Editing a minibinder against a Rieske 2Fe-2S domain protein

The target was a Rieske 2Fe-2S domain-containing protein from an Anaerolineales bacterium. The site comprised its N-terminal strand, nearby loops and a stretch near its C-terminus. All structures here were computed, and each change in binding reflects a prediction for that variant rather than a measurement.

Target sequence: MTMWLPAGLTPTQLNADAPTPIDLGGQSLLLLLADDEPMAISRTCPHAAADLTTGDLYRRRITCPKHGYKFDLESGRCLYPADENYRLRRYAVELRAGLIWIQLPDGA

Starting binder, a helical design of 74 residues: GRSRRDRRVERRAERRAERYTRMVGDALRRLIRNAGFTAEEAIELLREAFEEEFPGLPEALERFLREARRIARQ

This is the structural model for those sequences.
């Protein structure tokens, strides 16, 4: 099951050029802007658990700083290397009264 | 009385409400520290969210508010 939790941030508090790391609901997350859209992903790269905090943001893509894996932020698909099946873990985001809310797992 | 199915649904909602309560601290602190909410405003926002997500659980709401107030005083 999931539940919605407030991140306690507005979109204007996010950096257009870099992810913002937060802990919320027992998860280590990154909030970021993808073409001005707030998005939430796991801080951990699905390939080898590298920290994505310093990953390069370009348009709707993030590049893992350790092994250079590239992921589409909208779908989570691995874009590079082309034949990999790793998926970036993403979390649903809503704006409620101008604040960022994130849908997270509610247990364990 | 309520059916076995209704009681199972209610127990699940109570467990979810208790997990929500345990997770609220980081969000509450960030609302106050980063979004400029007073403690009272942050608690009211979370009360509204709790009631929307967990309707009809007054004892769980009381426990939620007690915990939120405790955290806001820190």
């Amino acid at each position: 099951m999931t539940m919605w939790l407030p991140a306690g941030l507005t979109p204007t508090q996010l950096n257009a050029d870099a992810p913002t790391p937060i802990d919320l609901g027992g998860q280590s997350l990154l909030l970021l802007l993808a073409d001005d859209e707030p998005m939430a992903i796991s801080r951990t790269c699905p390939h080898a658990a590298a920290d994505l905090t310093t990953g390069d943001l370009y348009r709707r893509r993030i590049t893992c700083p350790k092994h250079g894996y590239k992921f589409d932020l909208e779908s989570g698909r691995c874009l590079y290397p082309a034949d990999e099946n790793y998926r970036l873990r993403r979390y649903a985001v809503e704006l409620r009264a101008g604040l960022i809310w994130i849908q997270l797992p509610d247990g364990a | 009385g309520r059916s076995r199915r209704d009681r199972r649904v209610e127990r699940r909602a109570e467990r979810r409400a208790e997990r929500y309560t345990r997770m609220v601290g980081d969000a509450l602190r960030r609302l106050i520290r980063n979004a400029g909410f007073t403690a009272e405003e942050a608690i009211e926002l979370l009360r509204e969210a709790f009631e929307e997500e967990f309707p009809g659980l007054p004892e769980a709401l009381e426990r939620f508010l007690r915990e939120a107030r405790r955290i806001a005083r820190q």

When introduced into the starting binder, Met23Leu + Arg30Gln had no clear effect on predicted binding. Leu23 still lay against target Met3 and Gly25 but no longer reached Leu5. Gln30 kept a hydrogen bond to the target backbone at Asp23 and lost the one at Ala7. New packing on target Pro6 and Gly8 may have offset these losses. The starting design remained the running best.

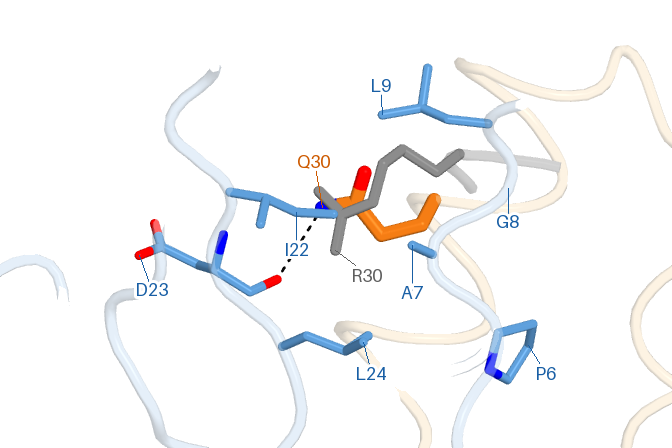
Arg30Gln, with the old side chain in gray, the new one in orange, and target residues including Ala7 and Asp23 in blue. Dashes in these pictures mark polar contacts in a single prediction; the text follows the consensus of the predictions, so the two can differ.

The Arg12Leu + Arg16Gln + Tyr20Lys + Asp26Glu candidate, set against the running best, was predicted to be a far weaker binder and could not be placed reliably. It gave up Arg16, which had formed a salt bridge with target Asp106, and Tyr20, which had rested on target Met3 and Leu5. With four edits together, no single one could be blamed.

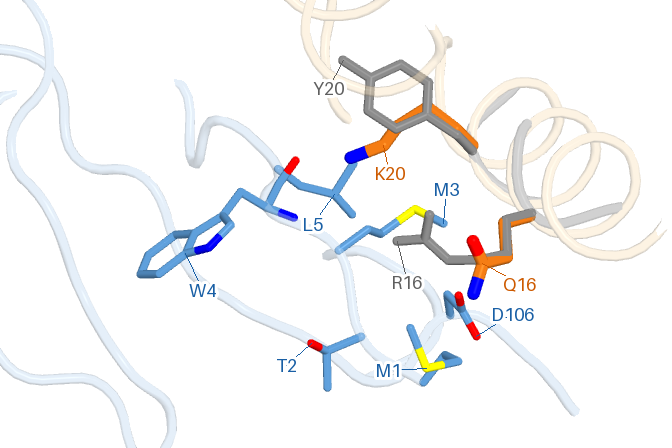
Arg16Gln + Tyr20Lys laid onto the earlier design's pose, with target Met1 through Leu5 and Asp106.

The predicted effect of Glu53Gln on binding was positive. Glu53, in the binder's second helix, had only grazed target Thr2, whereas Gln53 packed against target Trp4 and hydrogen-bonded to its backbone. Binder Tyr20 also gained a bond to that backbone. An amide can donate a hydrogen bond as well as accept one, which probably suited the exposed strand better than a carboxylate. This candidate became the running best.

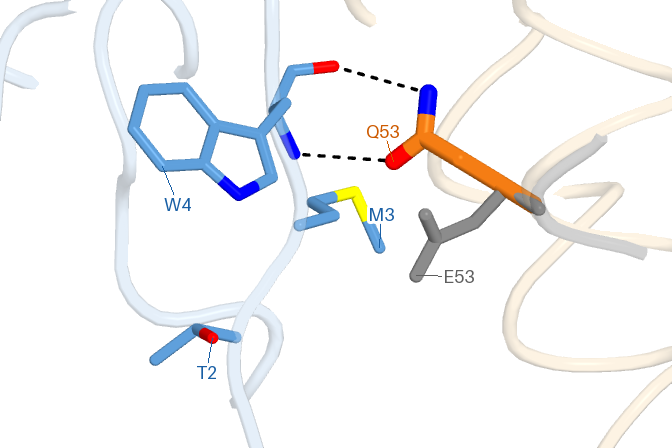
Glu53Gln beside target Thr2, Met3 and Trp4.

Against the target, the Tyr20Lys form was predicted to perform far worse than the running best. The tyrosine, in the first helix, had covered target Met3 and Leu5 while bonding to the Trp4 backbone. With lysine, no dependable binding arrangement emerged, suggesting that a flexible, charged chain could not replace the ring on this nonpolar patch.

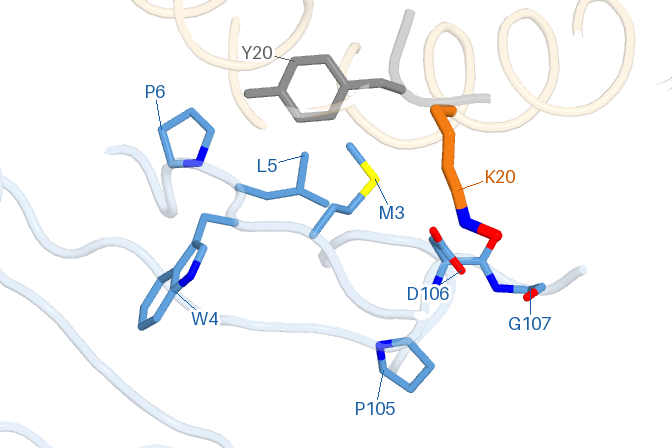
Tyr20Lys with target Met3, Trp4 and Leu5.

In silico, the affinity of Glu10Arg + Leu31Val improved greatly over the running best. Binder position 10 made no lasting target contact before or after. Leu31 had touched target Gly8 and Leu99, while the shorter valine sat on Pro6, and binder Glu52 gained a salt bridge to target Arg96. The smaller side chain may have let the helices settle differently. Both edits were carried forward.

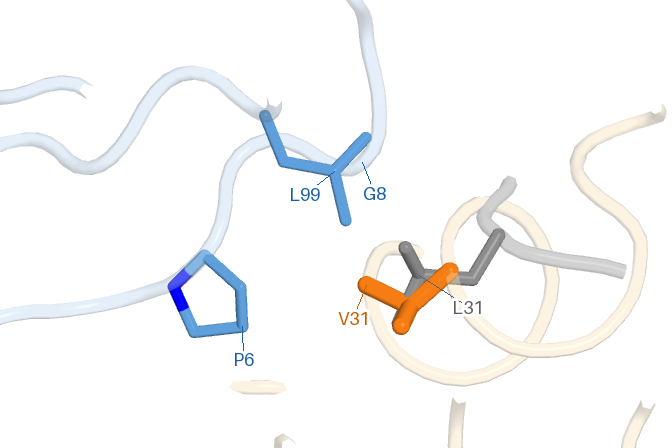
Leu31Val among target Pro6, Gly8 and Leu99.

What Arg30Asn did, basically, was leave predicted binding as it was. Asparagine kept the hydrogen bond to the target backbone at Ala7 and added one at Asp23, but gave up arginine's packing on Gly8 and Leu9. Nearby binder residues gained contacts while the Glu52 salt bridge disappeared, apparently an even trade. The edit was set aside.

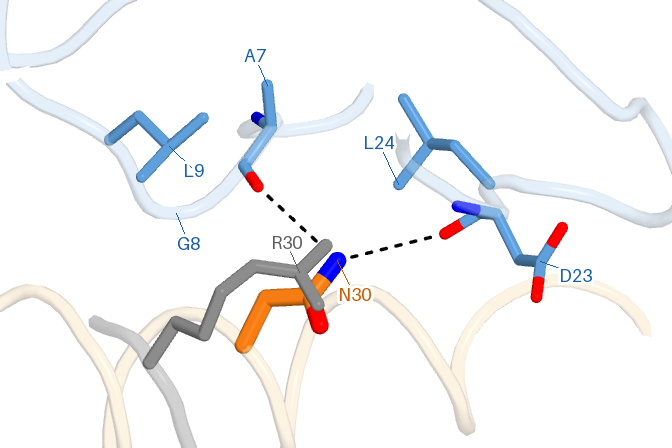
Arg30Asn near target Ala7, Gly8, Leu9 and Asp23.

When introduced into the running best, Val31Leu severely impaired predicted binding. The restored leucine left target Pro6 for Gly8 and Leu99, and the salt bridge to target Arg96 was lost. Because binder Arg10 stayed in place, this reversal pointed to valine as the main source of the earlier gain.

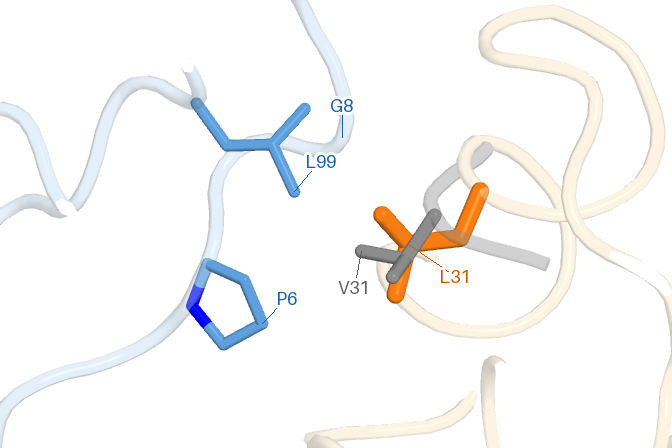
Val31Leu with target Pro6, Gly8 and Leu99.

The Arg30Asn + Phe37Met candidate, set against the running best, was modelled as an equivalent binder and was not kept. Asn30 again exchanged packing for a second backbone bond. In the binder's loop, Phe37 had leaned on target Ala97 and Leu99, whereas methionine only brushed Leu99, so the ring seemed dispensable here.

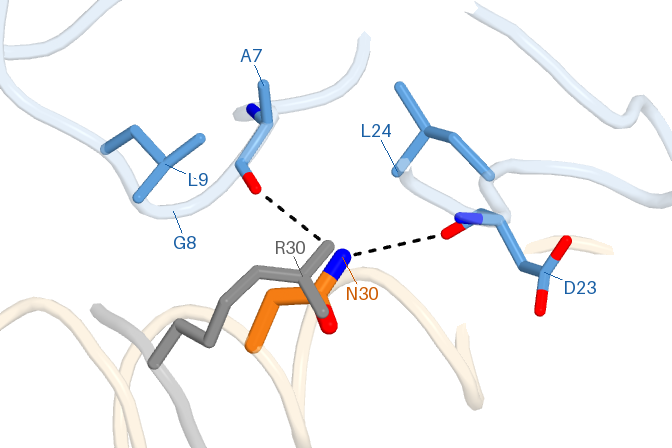
Arg30Asn beside target Ala7 through Leu9, Asp23 and Leu24.

The computed effect of Arg16Met + Arg19Gln on binding was strongly negative. Both arginines had formed salt bridges with target Asp106, and Arg16 had also bonded to the backbone of target Thr2. Their replacements offered only packing. Binder Arg12 picked up a bridge to Asp106, but this apparently could not make up for the lost polar contacts.

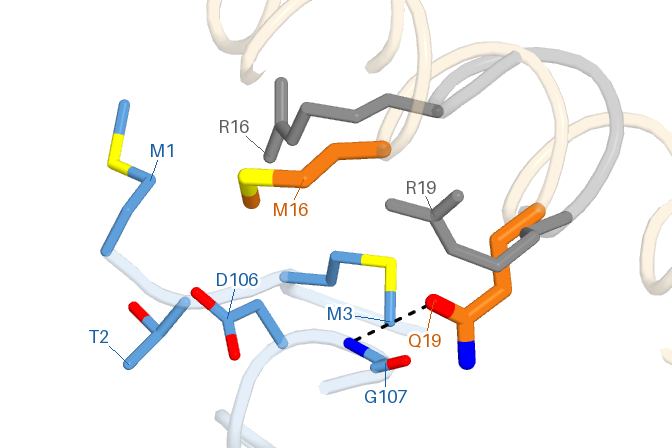
Arg16Met + Arg19Gln with target Met1, Thr2, Met3 and Asp106.

Against the target, the Tyr20Leu + Met23Phe + Phe37Trp + Gln53Gly form was expected to perform far worse than the running best, and its placement was uncertain. It removed both side chains that had bonded to the backbone of target Trp4, and glycine also tends to destabilize helices. Either could have contributed, as could the bulkier rings at binder positions 23 and 37.

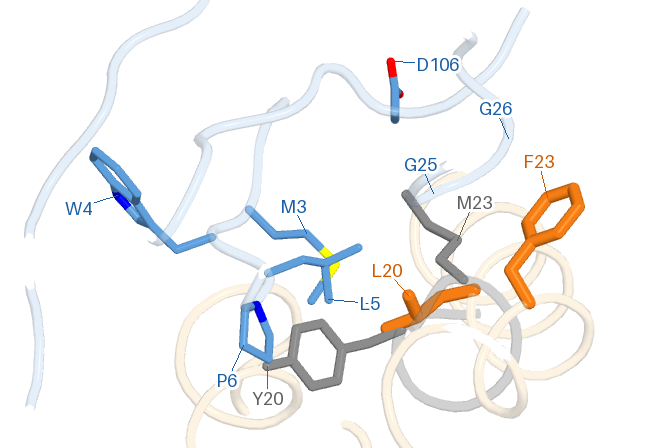
Tyr20Leu + Met23Phe with target Met3, Trp4, Leu5 and Gly25.

In silico, the affinity of Arg30Asn + Val31Leu + Leu45Ile + Ala68Leu improved over the running best. Asn30 bonded to the target backbone at Ala7 and Asp23 and touched Gly8. Leu31 now reached target Pro6 as well as Gly8, holding the contact it had lost when restored alone. Ile45 stayed on target Trp101 but let go of Arg96 and Ala97, while Leu68, in the third helix, had no stable target contact. Leucine's fit at position 31 therefore seemed to depend on the residues around it, although the contacts did not single out a cause for the gain. All four edits were carried forward.

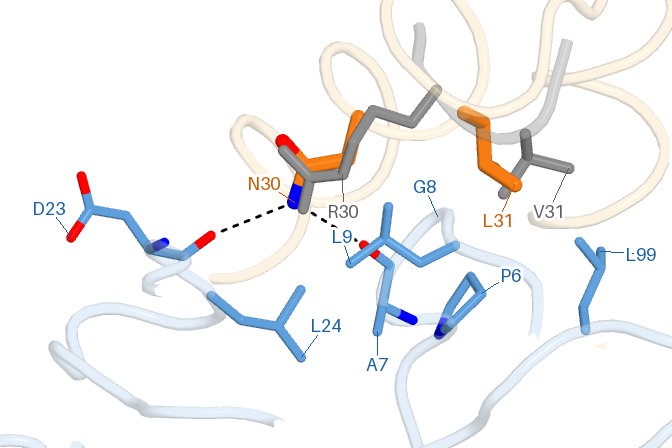
Arg30Asn + Val31Leu with target Pro6, Ala7, Gly8, Asp23 and Leu99.

What Met23Ser + Ala35His did was sharply reduce predicted binding. Met23 had spanned target Met3, Leu5, Gly25 and Leu104, and the small, polar serine reached only Met3. His35 pressed on target Leu99, which alanine had hardly touched. Uncovering the nonpolar patch was a plausible cause, though the histidine could also have played a part.

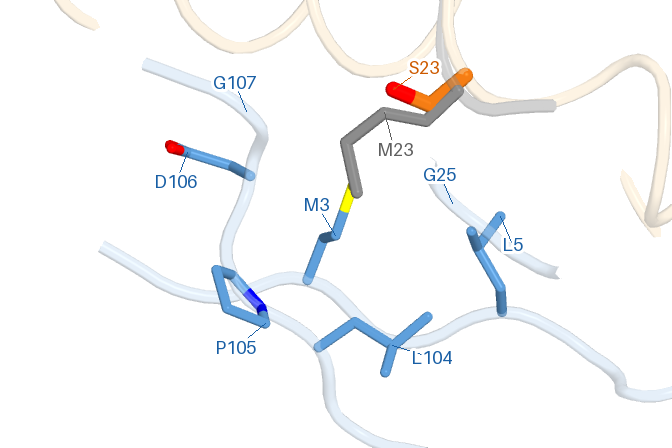
Met23Ser with target Met3, Leu5, Gly25 and Leu104.

When introduced into the running best, Leu31Met impaired predicted binding. Methionine met the same target residues, Pro6 and Gly8, and the only contact lost was between binder Arg16 and target Met3. The contacts did little to explain the decline.

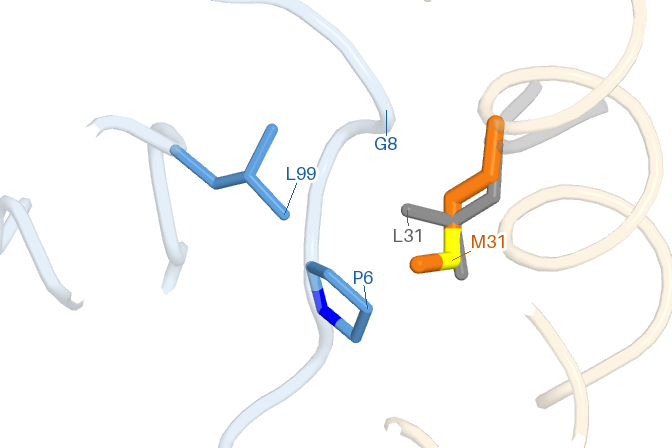
Leu31Met near target Pro6, Gly8 and Leu99.

The Arg16Ile + Met23Phe + Val24Leu + Ala35Leu candidate was predicted to be a binder equivalent to the running best. Ile16 lost hold of the target, and both salt bridges to target Asp106 disappeared. Binder Tyr20 moved its hydrogen bond from target Trp4 to Asp106. Meanwhile, Phe23 and Leu24 both covered target Met3 and Leu5, and Leu35 met target Gly8 and Leu9. Broader nonpolar packing may have compensated for the lost charges, but the running best stayed unchanged.

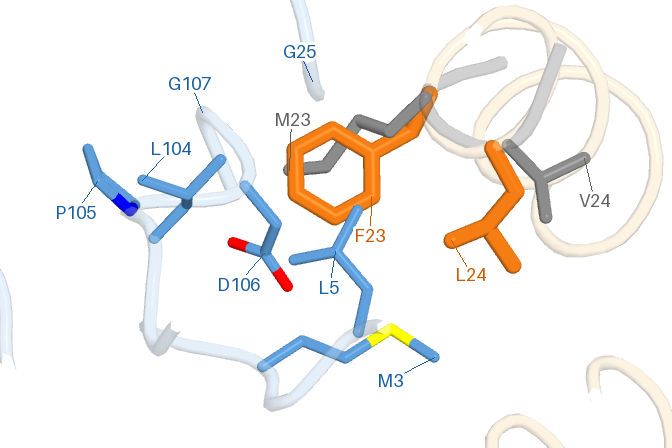
Met23Phe + Val24Leu with target Met3, Leu5, Gly25, Pro105 and Asp106.

The predicted effect of Gln53Val on binding was negative. Valine made no sustained contact with the target, losing both the packing and the backbone bond at target Trp4. A short side chain without polar atoms was probably unable to do the glutamine's job.

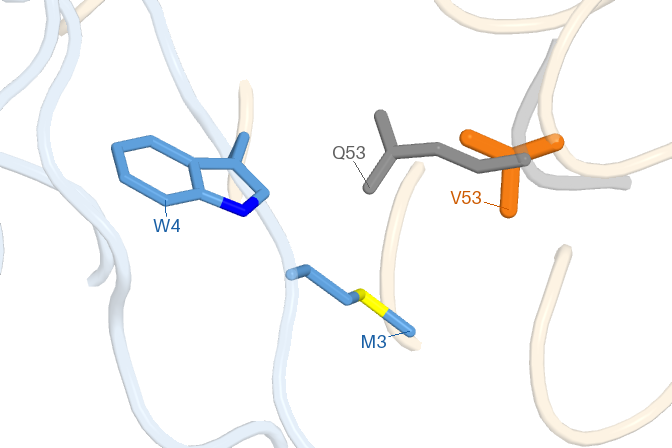
Gln53Val beside target Met3 and Trp4.

Against the target, the modelled Ala35Pro + Gln53Lys form performed on a par with the running best and was not adopted. Lys53 left target Trp4 but stayed on the same strand, bonding to the Thr2 backbone and lying against Met3, contacts that binder Arg16 lost. Pro35 did not engage the target, while binder Asn34 gained hydrogen bonds to target Gly8 and Gln13. These exchanges appeared to balance.

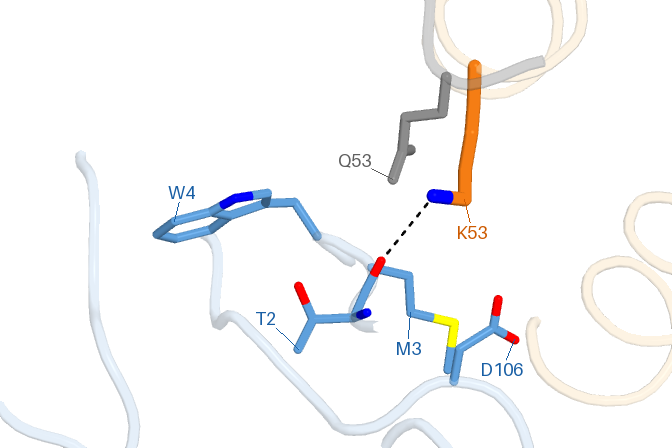
Gln53Lys with target Thr2, Met3, Trp4 and Asp106.

In silico, the affinity of Ile45Leu + Gln53Asn declined relative to the running best. Leu45 kept target Trp101 and added Pro6, but Asn53 lost hold of target Trp4. Asparagine carries glutamine's amide on a chain one carbon shorter, so insufficient reach was a likely explanation, though the edit was not tested alone.

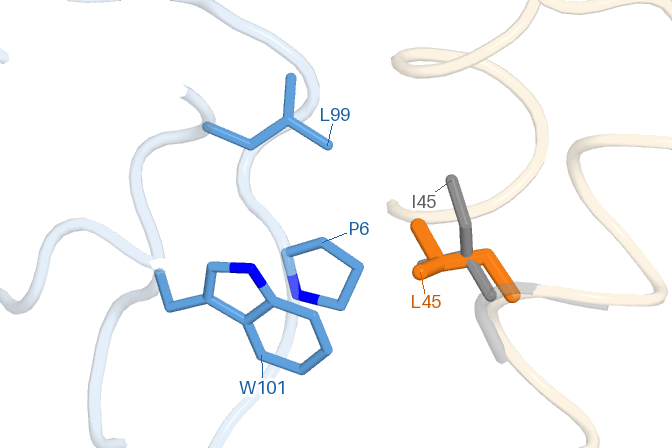
Ile45Leu with target Pro6, Leu99 and Trp101.

What Arg16Met + Ala35Tyr did, basically, was greatly reduce predicted binding. Met16 preserved packing on target Met1 and Met3, but could form neither the Asp106 salt bridge nor the bond to the Thr2 backbone. Tyr35 settled against target Thr10 and Leu99. The lost polar contacts, the added bulk or both may have been responsible.

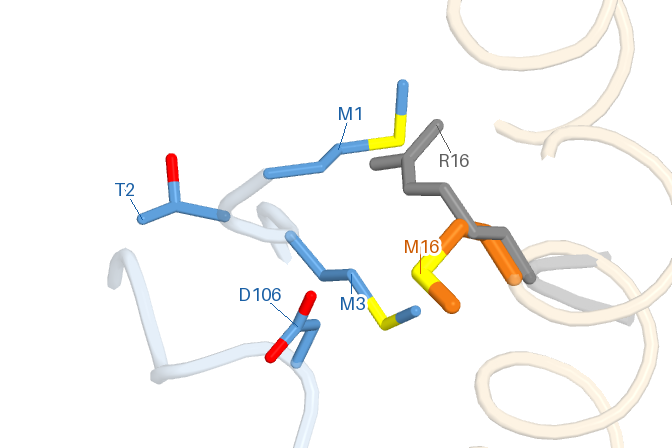
Arg16Met with target Met1, Thr2, Met3 and Asp106.

The best design overall was the candidate produced by Arg30Asn + Val31Leu + Leu45Ile + Ala68Leu. It differed from the start by Glu10Arg + Arg30Asn + Leu45Ile + Glu53Gln + Ala68Leu, with position 31 back at leucine. Its interface was modelled with confidence, and its predicted binding was far better than the starting design's.

Final binder: GRSRRDRRVRRRAERRAERYTRMVGDALRNLIRNAGFTAEEAIEILREAFEEQFPGLPEALERFLRELRRIARQ

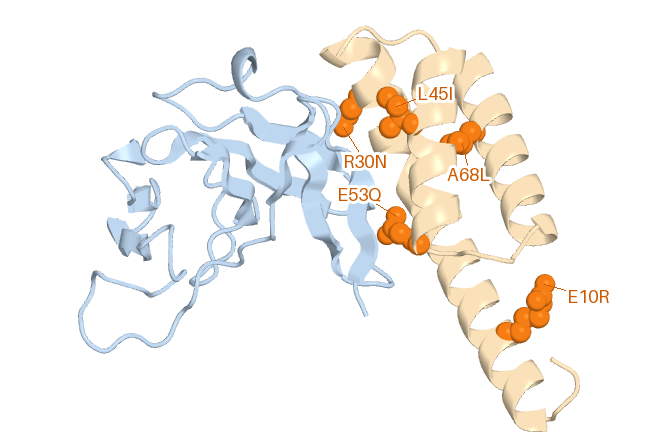
The whole final complex, with the target in pale blue, the binder in pale orange and side chains that differ from the start as orange spheres.

The predictions favored a binder that covered the nonpolar side chains of the target's N-terminal strand while hydrogen-bonding to its backbone. At the center, this meant tyrosine at binder position 20 and a sizeable hydrophobic residue at 23, over target Met3 and Leu5. Position 53 did best with a long hydrogen-bond donor, glutamine or, in one combination, lysine. Arginines at 16 and 19 complemented target Asp106, and losing Arg16 was tolerated only in a candidate with broader packing at 23, 24 and 35.

Farther along, the predictions favored a branched aliphatic residue at binder position 31 that reached target Pro6, with the choice of valine or leucine depending on the accompanying edits. Position 30 accepted several polar side chains that bonded to the target backbone, and leucine or isoleucine at 45 covered target Trp101. The changes to avoid were lysine at 20, methionine at 31, and short or acidic residues at 53. Serine at 23 and aromatic residues at 35 were also suspect, although they were tried only alongside other edits.